The target is a DUF2383 domain-containing protein from Halobacteria, possibly a single domain of it.

Target sequence: MSDADLTDRERDALHEFQLAAEYLQRAYGALLESHHQVGHAMDRMADAEELLRNAGHEELADELRHEHLPAGAIENKWTYEIVEEFRDGFYADLTDYEAAVRDELAAGERHITEKRQRDRLRERADGDADDGVGGTSEE

Starting minibinder sequence: SRSRFELYQELNRLMAELFRLARQLRDILKNALDDDSGSWRAQAAAVYEQIDQVIEQMQRVMEELDRS

All structures and binding outcomes described here are computational predictions, not measured results.

Q: In the starting template, binder A16 grazes target I74 and E75, while binder Y48 hydrogen-bonds to target E16 and lies against L19, A20 and Y23. What do A16Q and Y48H do?

A: The design is less likely to bind, by the model, and the template stays. No reliable complex emerges, but the shorter histidine may fail to reach tyrosine's partners. A16Q could also contribute.

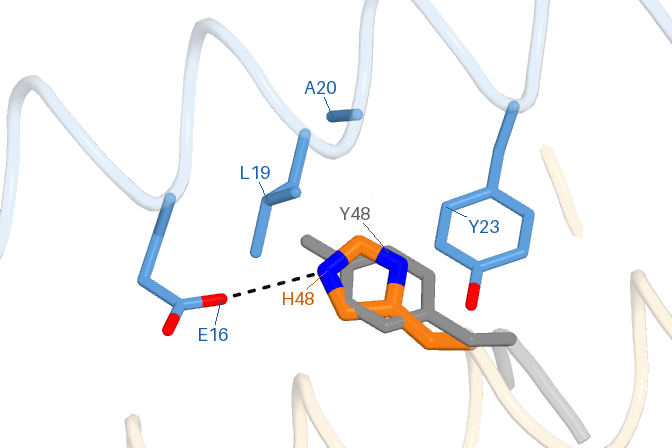
Y48H beside target E16, L19, A20 and Y23, with the old side chain gray, the new one orange and target residues blue. Here and below, any dashes link polar atoms that lie close in one sampled model; the text counts only contacts that most of the models share.

Q: Binder D34 brushes target R9, and binder S39, in the loop, has no lasting contact. How does a design with D34G and S39D fare?

A: It performs about the same in silico and is not adopted. Its placement is uncertain, though both original residues probably had little to lose.

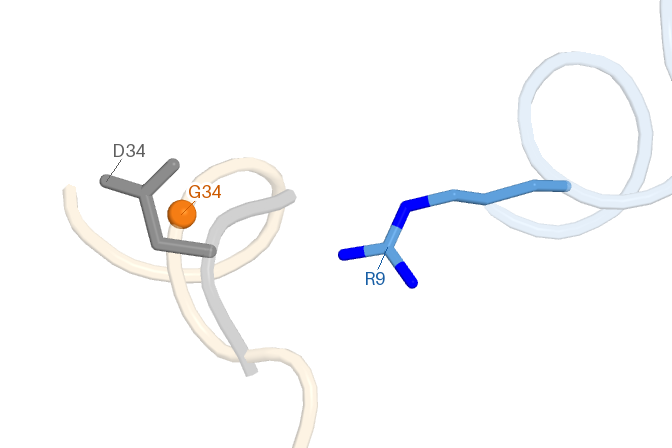
D34G near target R9.

Q: Binder R26, on helix 1, leans on target F90 and forms a salt bridge with D93. Binder R41, on helix 2, pairs with target D12. What follows from R26W and R41K?

A: A predicted gain makes this the new template. Binder W26 spreads over target F90, D93, L94 and Y97, while binder K41 keeps the bridge and touches target E16. The broad indole ring plausibly suits this largely hydrophobic patch better than arginine does, though the substitutions are not separated here.

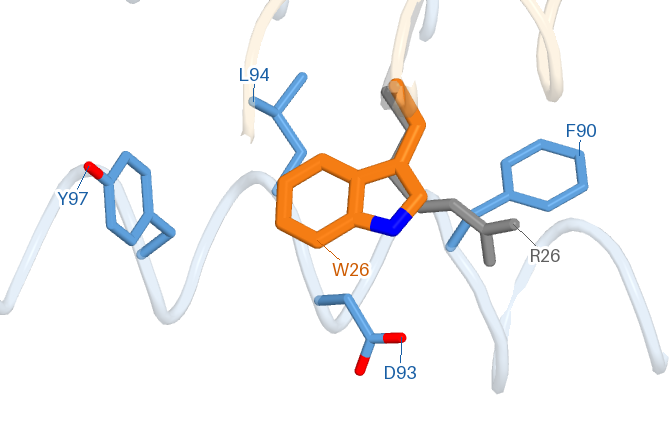
R26W with target F90, D93, L94 and Y97.

Q: Binder L11 rests on target S34, and the binder's loop residue D36 has no consistent partner in this template. What about L11V with D36L?

A: The pair is predicted to be harmful and is dropped. With no dependable pose, the cause is open: valine may be too short, or leucine may suit the loop poorly.

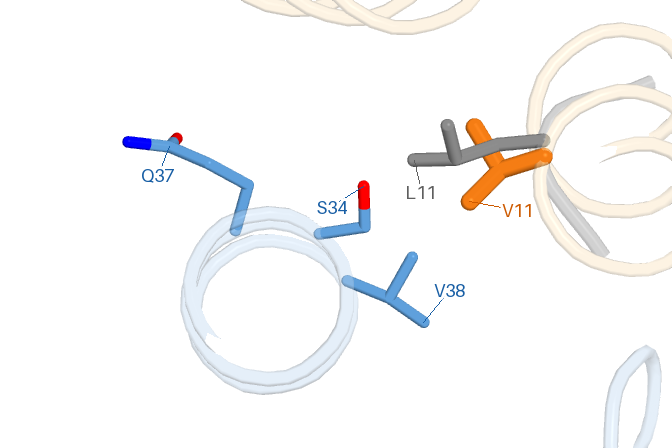
L11V with target S34, Q37 and V38.

Q: On binder helix 1, L29 touches target F17, while binder Q9 and D34 make no persistent contact. How do Q9R, L29V and D34S compare?

A: The design outperforms the template in silico and replaces it. Binder R9 hydrogen-bonds to the backbone of target E67, binder V29 still meets target F17, and binder S34 stays free. Arginine's longer reach may explain the gain, but all three change together.

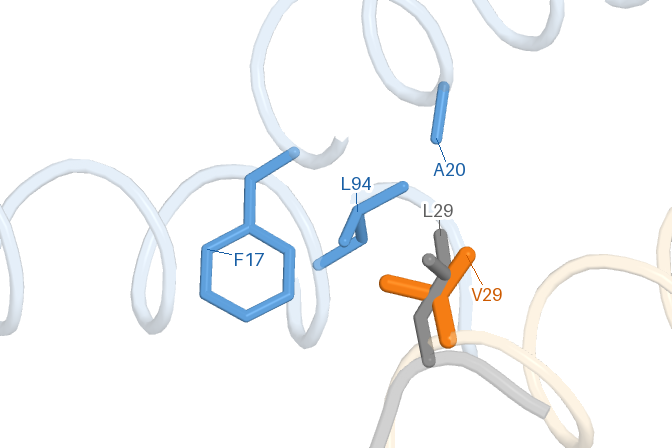
L29V with target F17, A20 and L94.

Q: Binder F19 sits among target I82, E85, F86 and F90. Does adding a hydroxyl through F19Y matter?

A: It is predicted to be harmless, with no clear benefit, so F19 stays. Tyrosine keeps those neighbors and hydrogen-bonds to target E85, perhaps only replacing bonds that both groups would make with water.

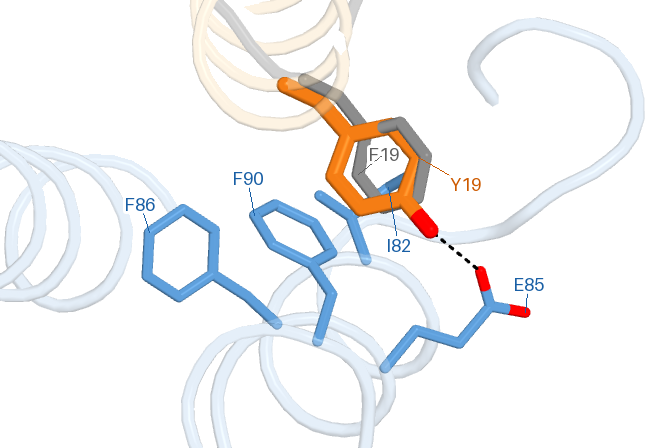
F19Y with target I82, E85, F86 and F90.

Q: Binder Y8 lies against target Q37, A41 and M45, and binder A22 against target F86 and F90. What happens with Y8L and A22E?

A: The predicted loss is large, and the design is discarded. It has no trustworthy pose, but pushing a charged glutamate against aromatic rings is a likely cause. The share of Y8L is unknown.

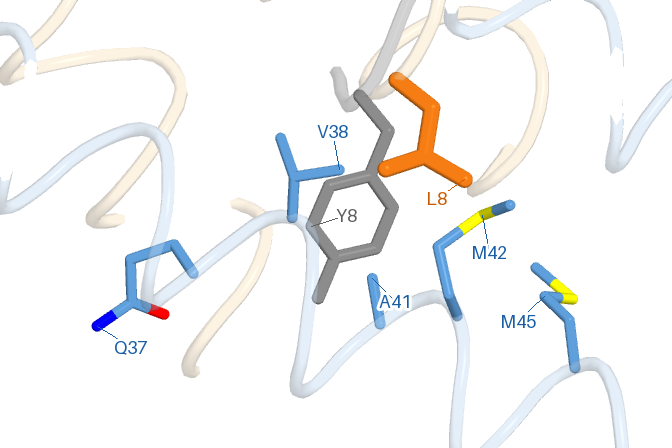
Y8L with target Q37, V38, A41, M42 and M45.

Q: Binder W26 covers target F90, D93, L94 and Y97. Binder D52 hydrogen-bonds to target Y23 and forms a salt bridge with target R26. What do W26R and D52E bring?

A: They are expected to reduce affinity, and neither is kept. The restored arginine pairs with target D93 but leaves L94 and Y97, although binder K30 picks up the latter. Binder E52 only skims aspartate's former partners. Lost hydrophobic cover and a looser polar fit could both matter.

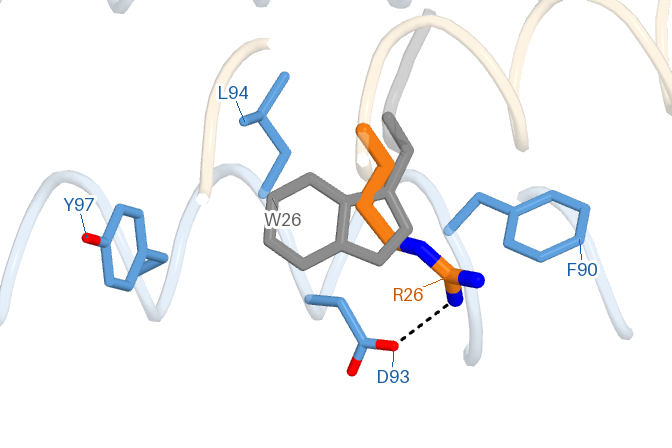
W26R with target F90, D93, L94 and Y97.

Q: Binder A22 faces target F86 and F90, binder W40 touches target E16, and binder Y48 spans target E16, L19, A20 and Y23. How do A22F, W40N and Y48I fare?

A: The design underperforms badly in silico, leaving the template in place. The model cannot position it reliably. Phenylalanine may crowd a space sized for alanine, while the other substitutions remove aromatic surface from helix 2.

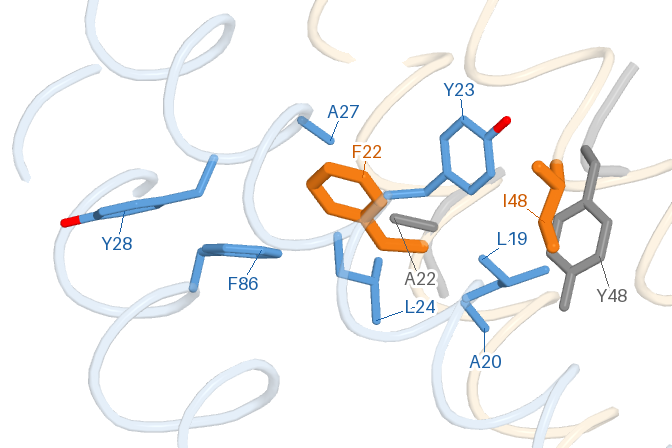
A22F and Y48I with target L19, A20, Y23, L24, A27, Y28 and F86.

Q: Binder L11 meets target S34, and binder L25 meets target A20 and L24. What if both become aromatic, through L11F and L25F?

A: By the model, binding becomes far less likely, so the leucines remain. No firm structure shows why, but rigid rings may not fit where the helices approach closely.

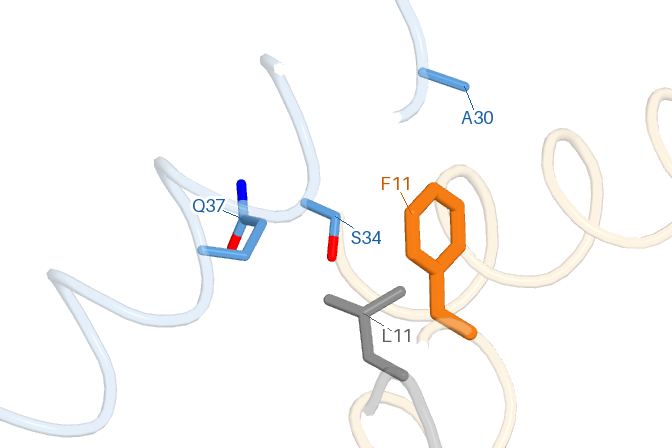
L11F with target A30, S34 and Q37.

Q: Binder I55, on helix 2, nestles against target R26 and A30. What does I55Q do?

A: This substitution alone is predicted to be very harmful and is rejected. Although the pose is unresolved, the result suggests that a polar amide cannot replace isoleucine's nonpolar packing.

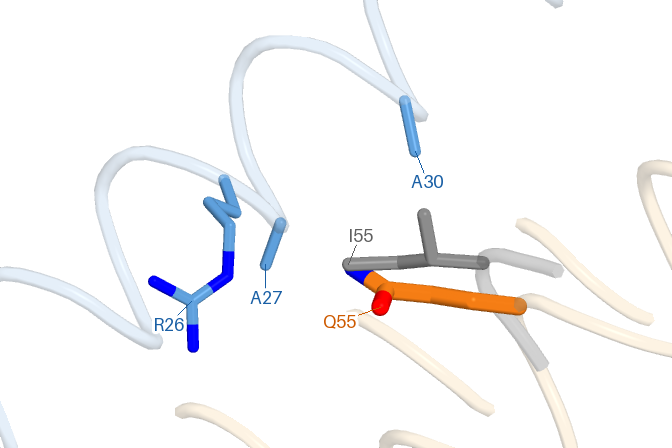
I55Q with target R26, A27 and A30.

Q: Binder N12 touches I74 in a target loop. Binder Y48 hydrogen-bonds to target E16 and the A20 backbone, alongside L19 and Y23. What comes of N12M and Y48R?

A: The pair is expected to enhance affinity and enters the template. Binder M12 reaches target V38, P70 and T79. Binder R48 forms a salt bridge with target E16 while still lying along L19 and Y23. Binder W26 and V29 also pick up contacts. Added hydrophobic packing and charge pairing may both help.

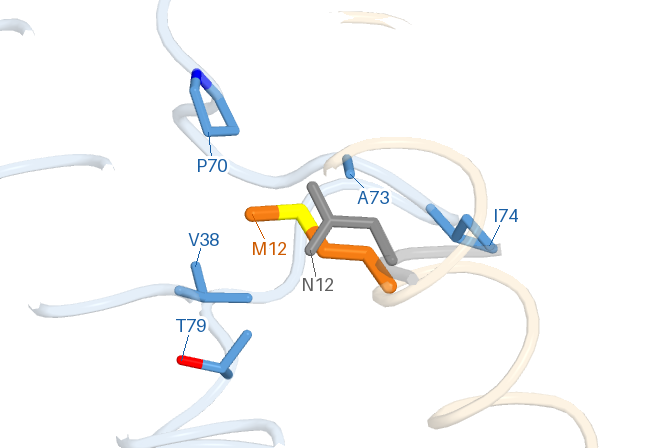
N12M with target V38, P70, A73, I74 and T79.

Q: Binder L25 contacts target A20, binder S34 grazes target R9, and binder I55 contacts target R26 and A30. How about L25D, S34R and I55S?

A: A large predicted loss rules them out. No convincing complex forms, plausibly because nonpolar contacts on both helices turn polar, echoing I55Q.

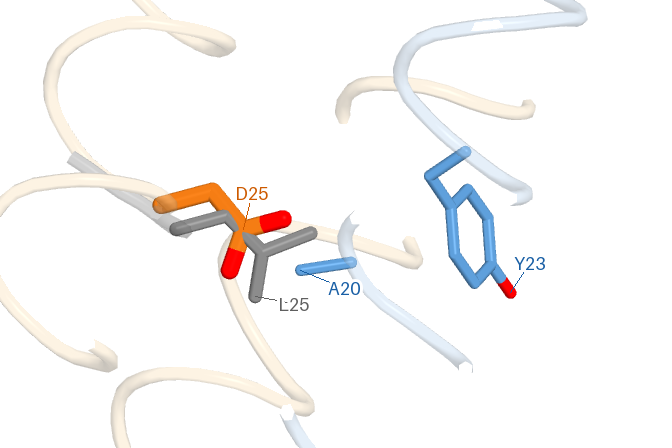
L25D with target A20 and Y23.

Q: Binder A16 just reaches target I74, binder A22 abuts target F86 and F90, and binder R48 engages target E16, L19 and Y23. What is the effect of A16V, A22E and R48H?

A: The design is much less likely to bind, by the model, and is set aside. There is no reliable pose to inspect, but A22E and histidine at binder position 48 both appear in earlier losses. A buried charge and a missing salt bridge are reasonable suspects.

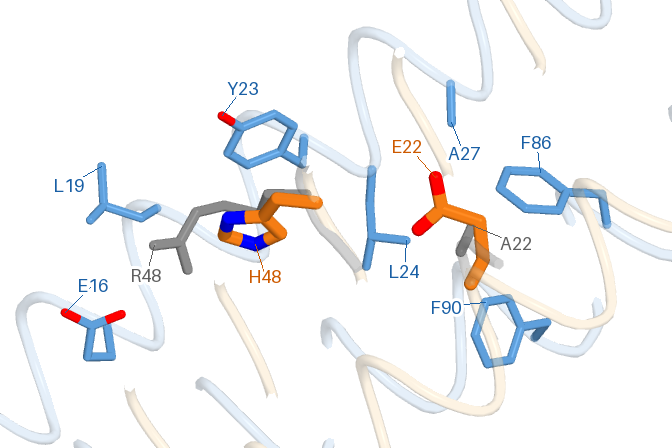
A22E and R48H with target E16, L19, Y23, L24, A27, F86 and F90.

Q: Binder F5 touches target M45, while binder D52 bonds with target Y23 and R26. Where do F5M and D52P lead?

A: Predicted binding is about level, and the template is unchanged. Binder M5 meets target M45 and H68. Binder P52 keeps aspartate's neighbors without its polar bonds, so those bonds may be dispensable, or offset by packing shifts elsewhere.

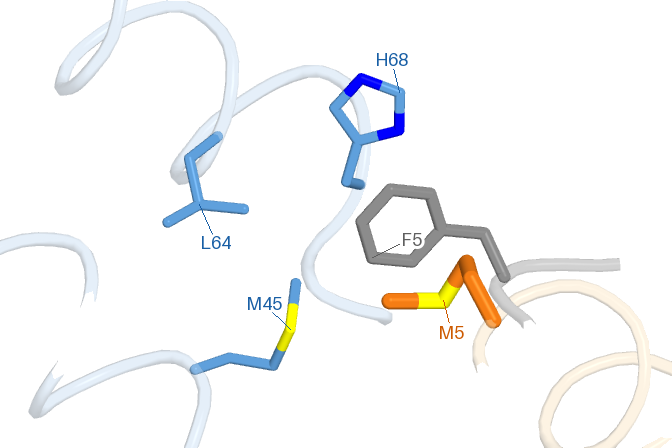
F5M with target M45, L64 and H68.

Q: Binder Y8 now rests on target A41 and M45. What does Y8M change?

A: It is predicted to be helpful and joins the template. Binder M8 settles among target V38, A41, M42 and M45. Binder R4 gains target A41 and R44, and binder L11 gains target V38. Flexible methionine probably fits this nonpolar surface more closely than a rigid ring.

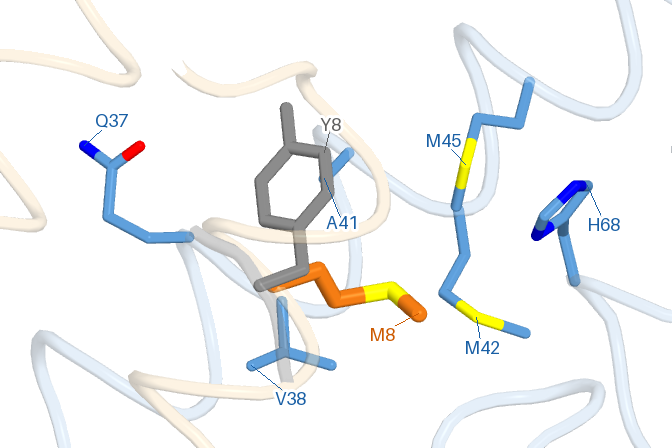
Y8M with target Q37, V38, A41, M42, M45 and H68.

Q: Binder M15 lies among target L31, S34, H35 and T79, and binder W26 covers target F90, L94 and Y97. How do M15W and W26K perform?

A: They underperform in silico and are not retained. Binder W15 adds contacts, including a hydrogen bond to target S34, but binder L11 and M12 lose some. Binder K26 pairs with target D93 and gives up L94 and Y97. The bulky W15 may displace its neighbors, and losing W26 again accompanies a decline.

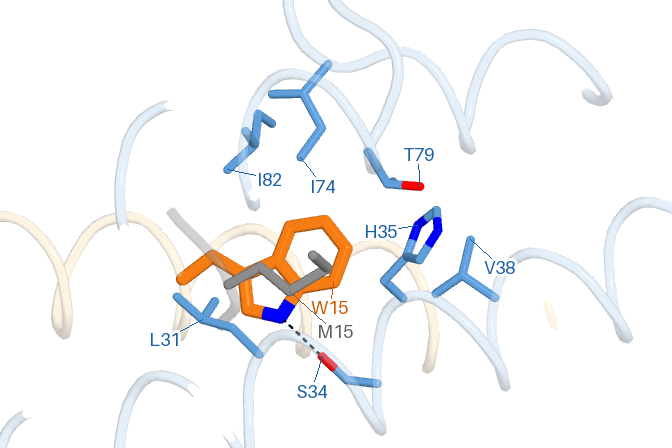
M15W with target L31, S34, H35, V38, I74, T79 and I82.

Q: Binder L65, near the end of helix 2, lightly brushes target Q37 and A41. What results from L65M?

A: The model shows neither clear gain nor loss, so L65 stays. Methionine lies against target Q37, probably too peripheral a contact to matter much.

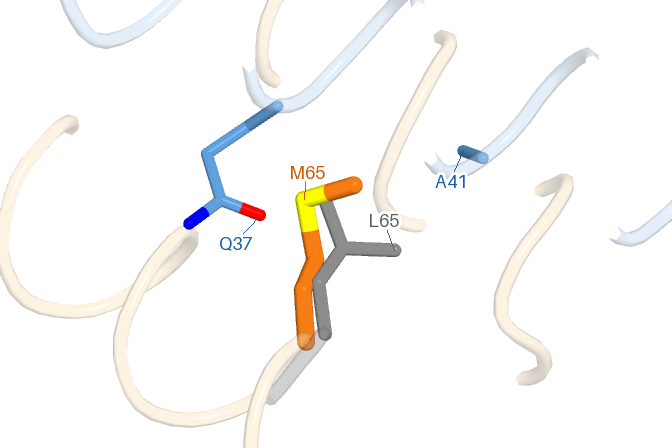
L65M with target Q37 and A41.

Q: Binder A16 has no regular partner in this template, and binder R23 leans on target F90. What do A16L and R23K do?

A: The design is more likely to bind, by the model, and becomes the template. Binder L16 reaches target I74, E75 and I82, while binder K23 stays on target F90. Binder R9 now hydrogen-bonds to the backbone of target A71 and A73. Leucine may fill a gap beside the target loop, though its effect is not isolated.

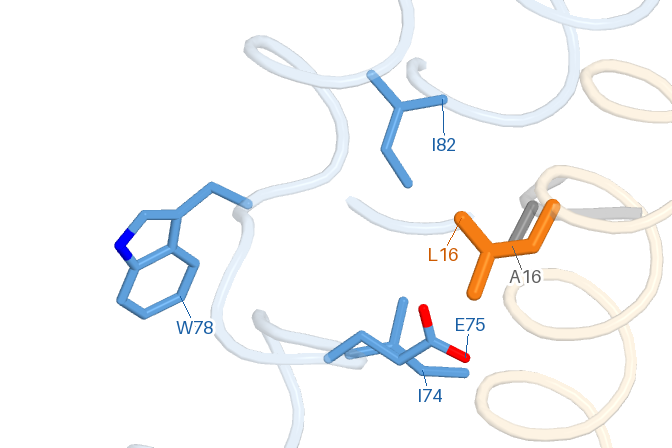
A16L with target I74, E75, W78 and I82.

This template is the best design overall and far outperforms the start in silico. It carries Y8M, Q9R, N12M, A16L, R23K, R26W, L29V, D34S, R41K and Y48R.

Final sequence: SRSRFELMRELMRLMLELFRLAKQLWDIVKNALSDDSGSWKAQAAAVREQIDQVIEQMQRVMEELDRS

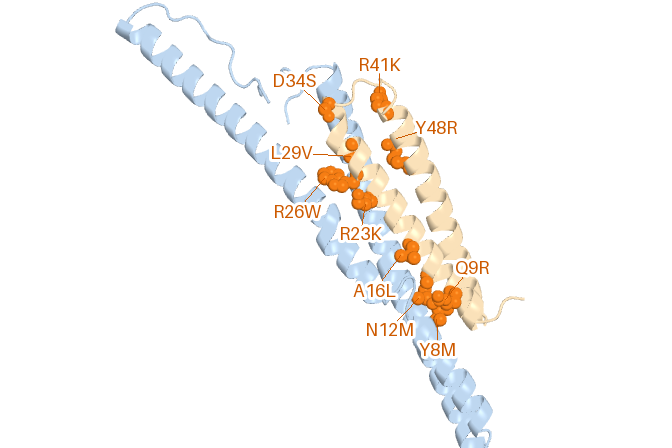
The final complex, with the target pale blue, the binder pale orange and side chains that differ from the start as orange spheres.

The predictions favor a long hydrophobic face on binder helix 1: methionines at 8, 12 and 15 along target L31 to M45, leucine at 16 beside target I74, an aromatic ring at 19, and tryptophan at 26 over target F90 and L94. Among the gains, only Y8M is shown on its own. Around that face, the predictions favor long basic binder residues, with R9 at the target backbone, K41 at target D12 and R48 at target E16.

They also favor keeping binder position 22 small, positions 11 and 25 as leucine, and position 55 nonpolar. A polar residue at 55 is the clearest thing to avoid. Designs with several substitutions further argue against charge or added bulk at binder positions 22 and 25, histidine at 48, and trading W26 for a salt bridge.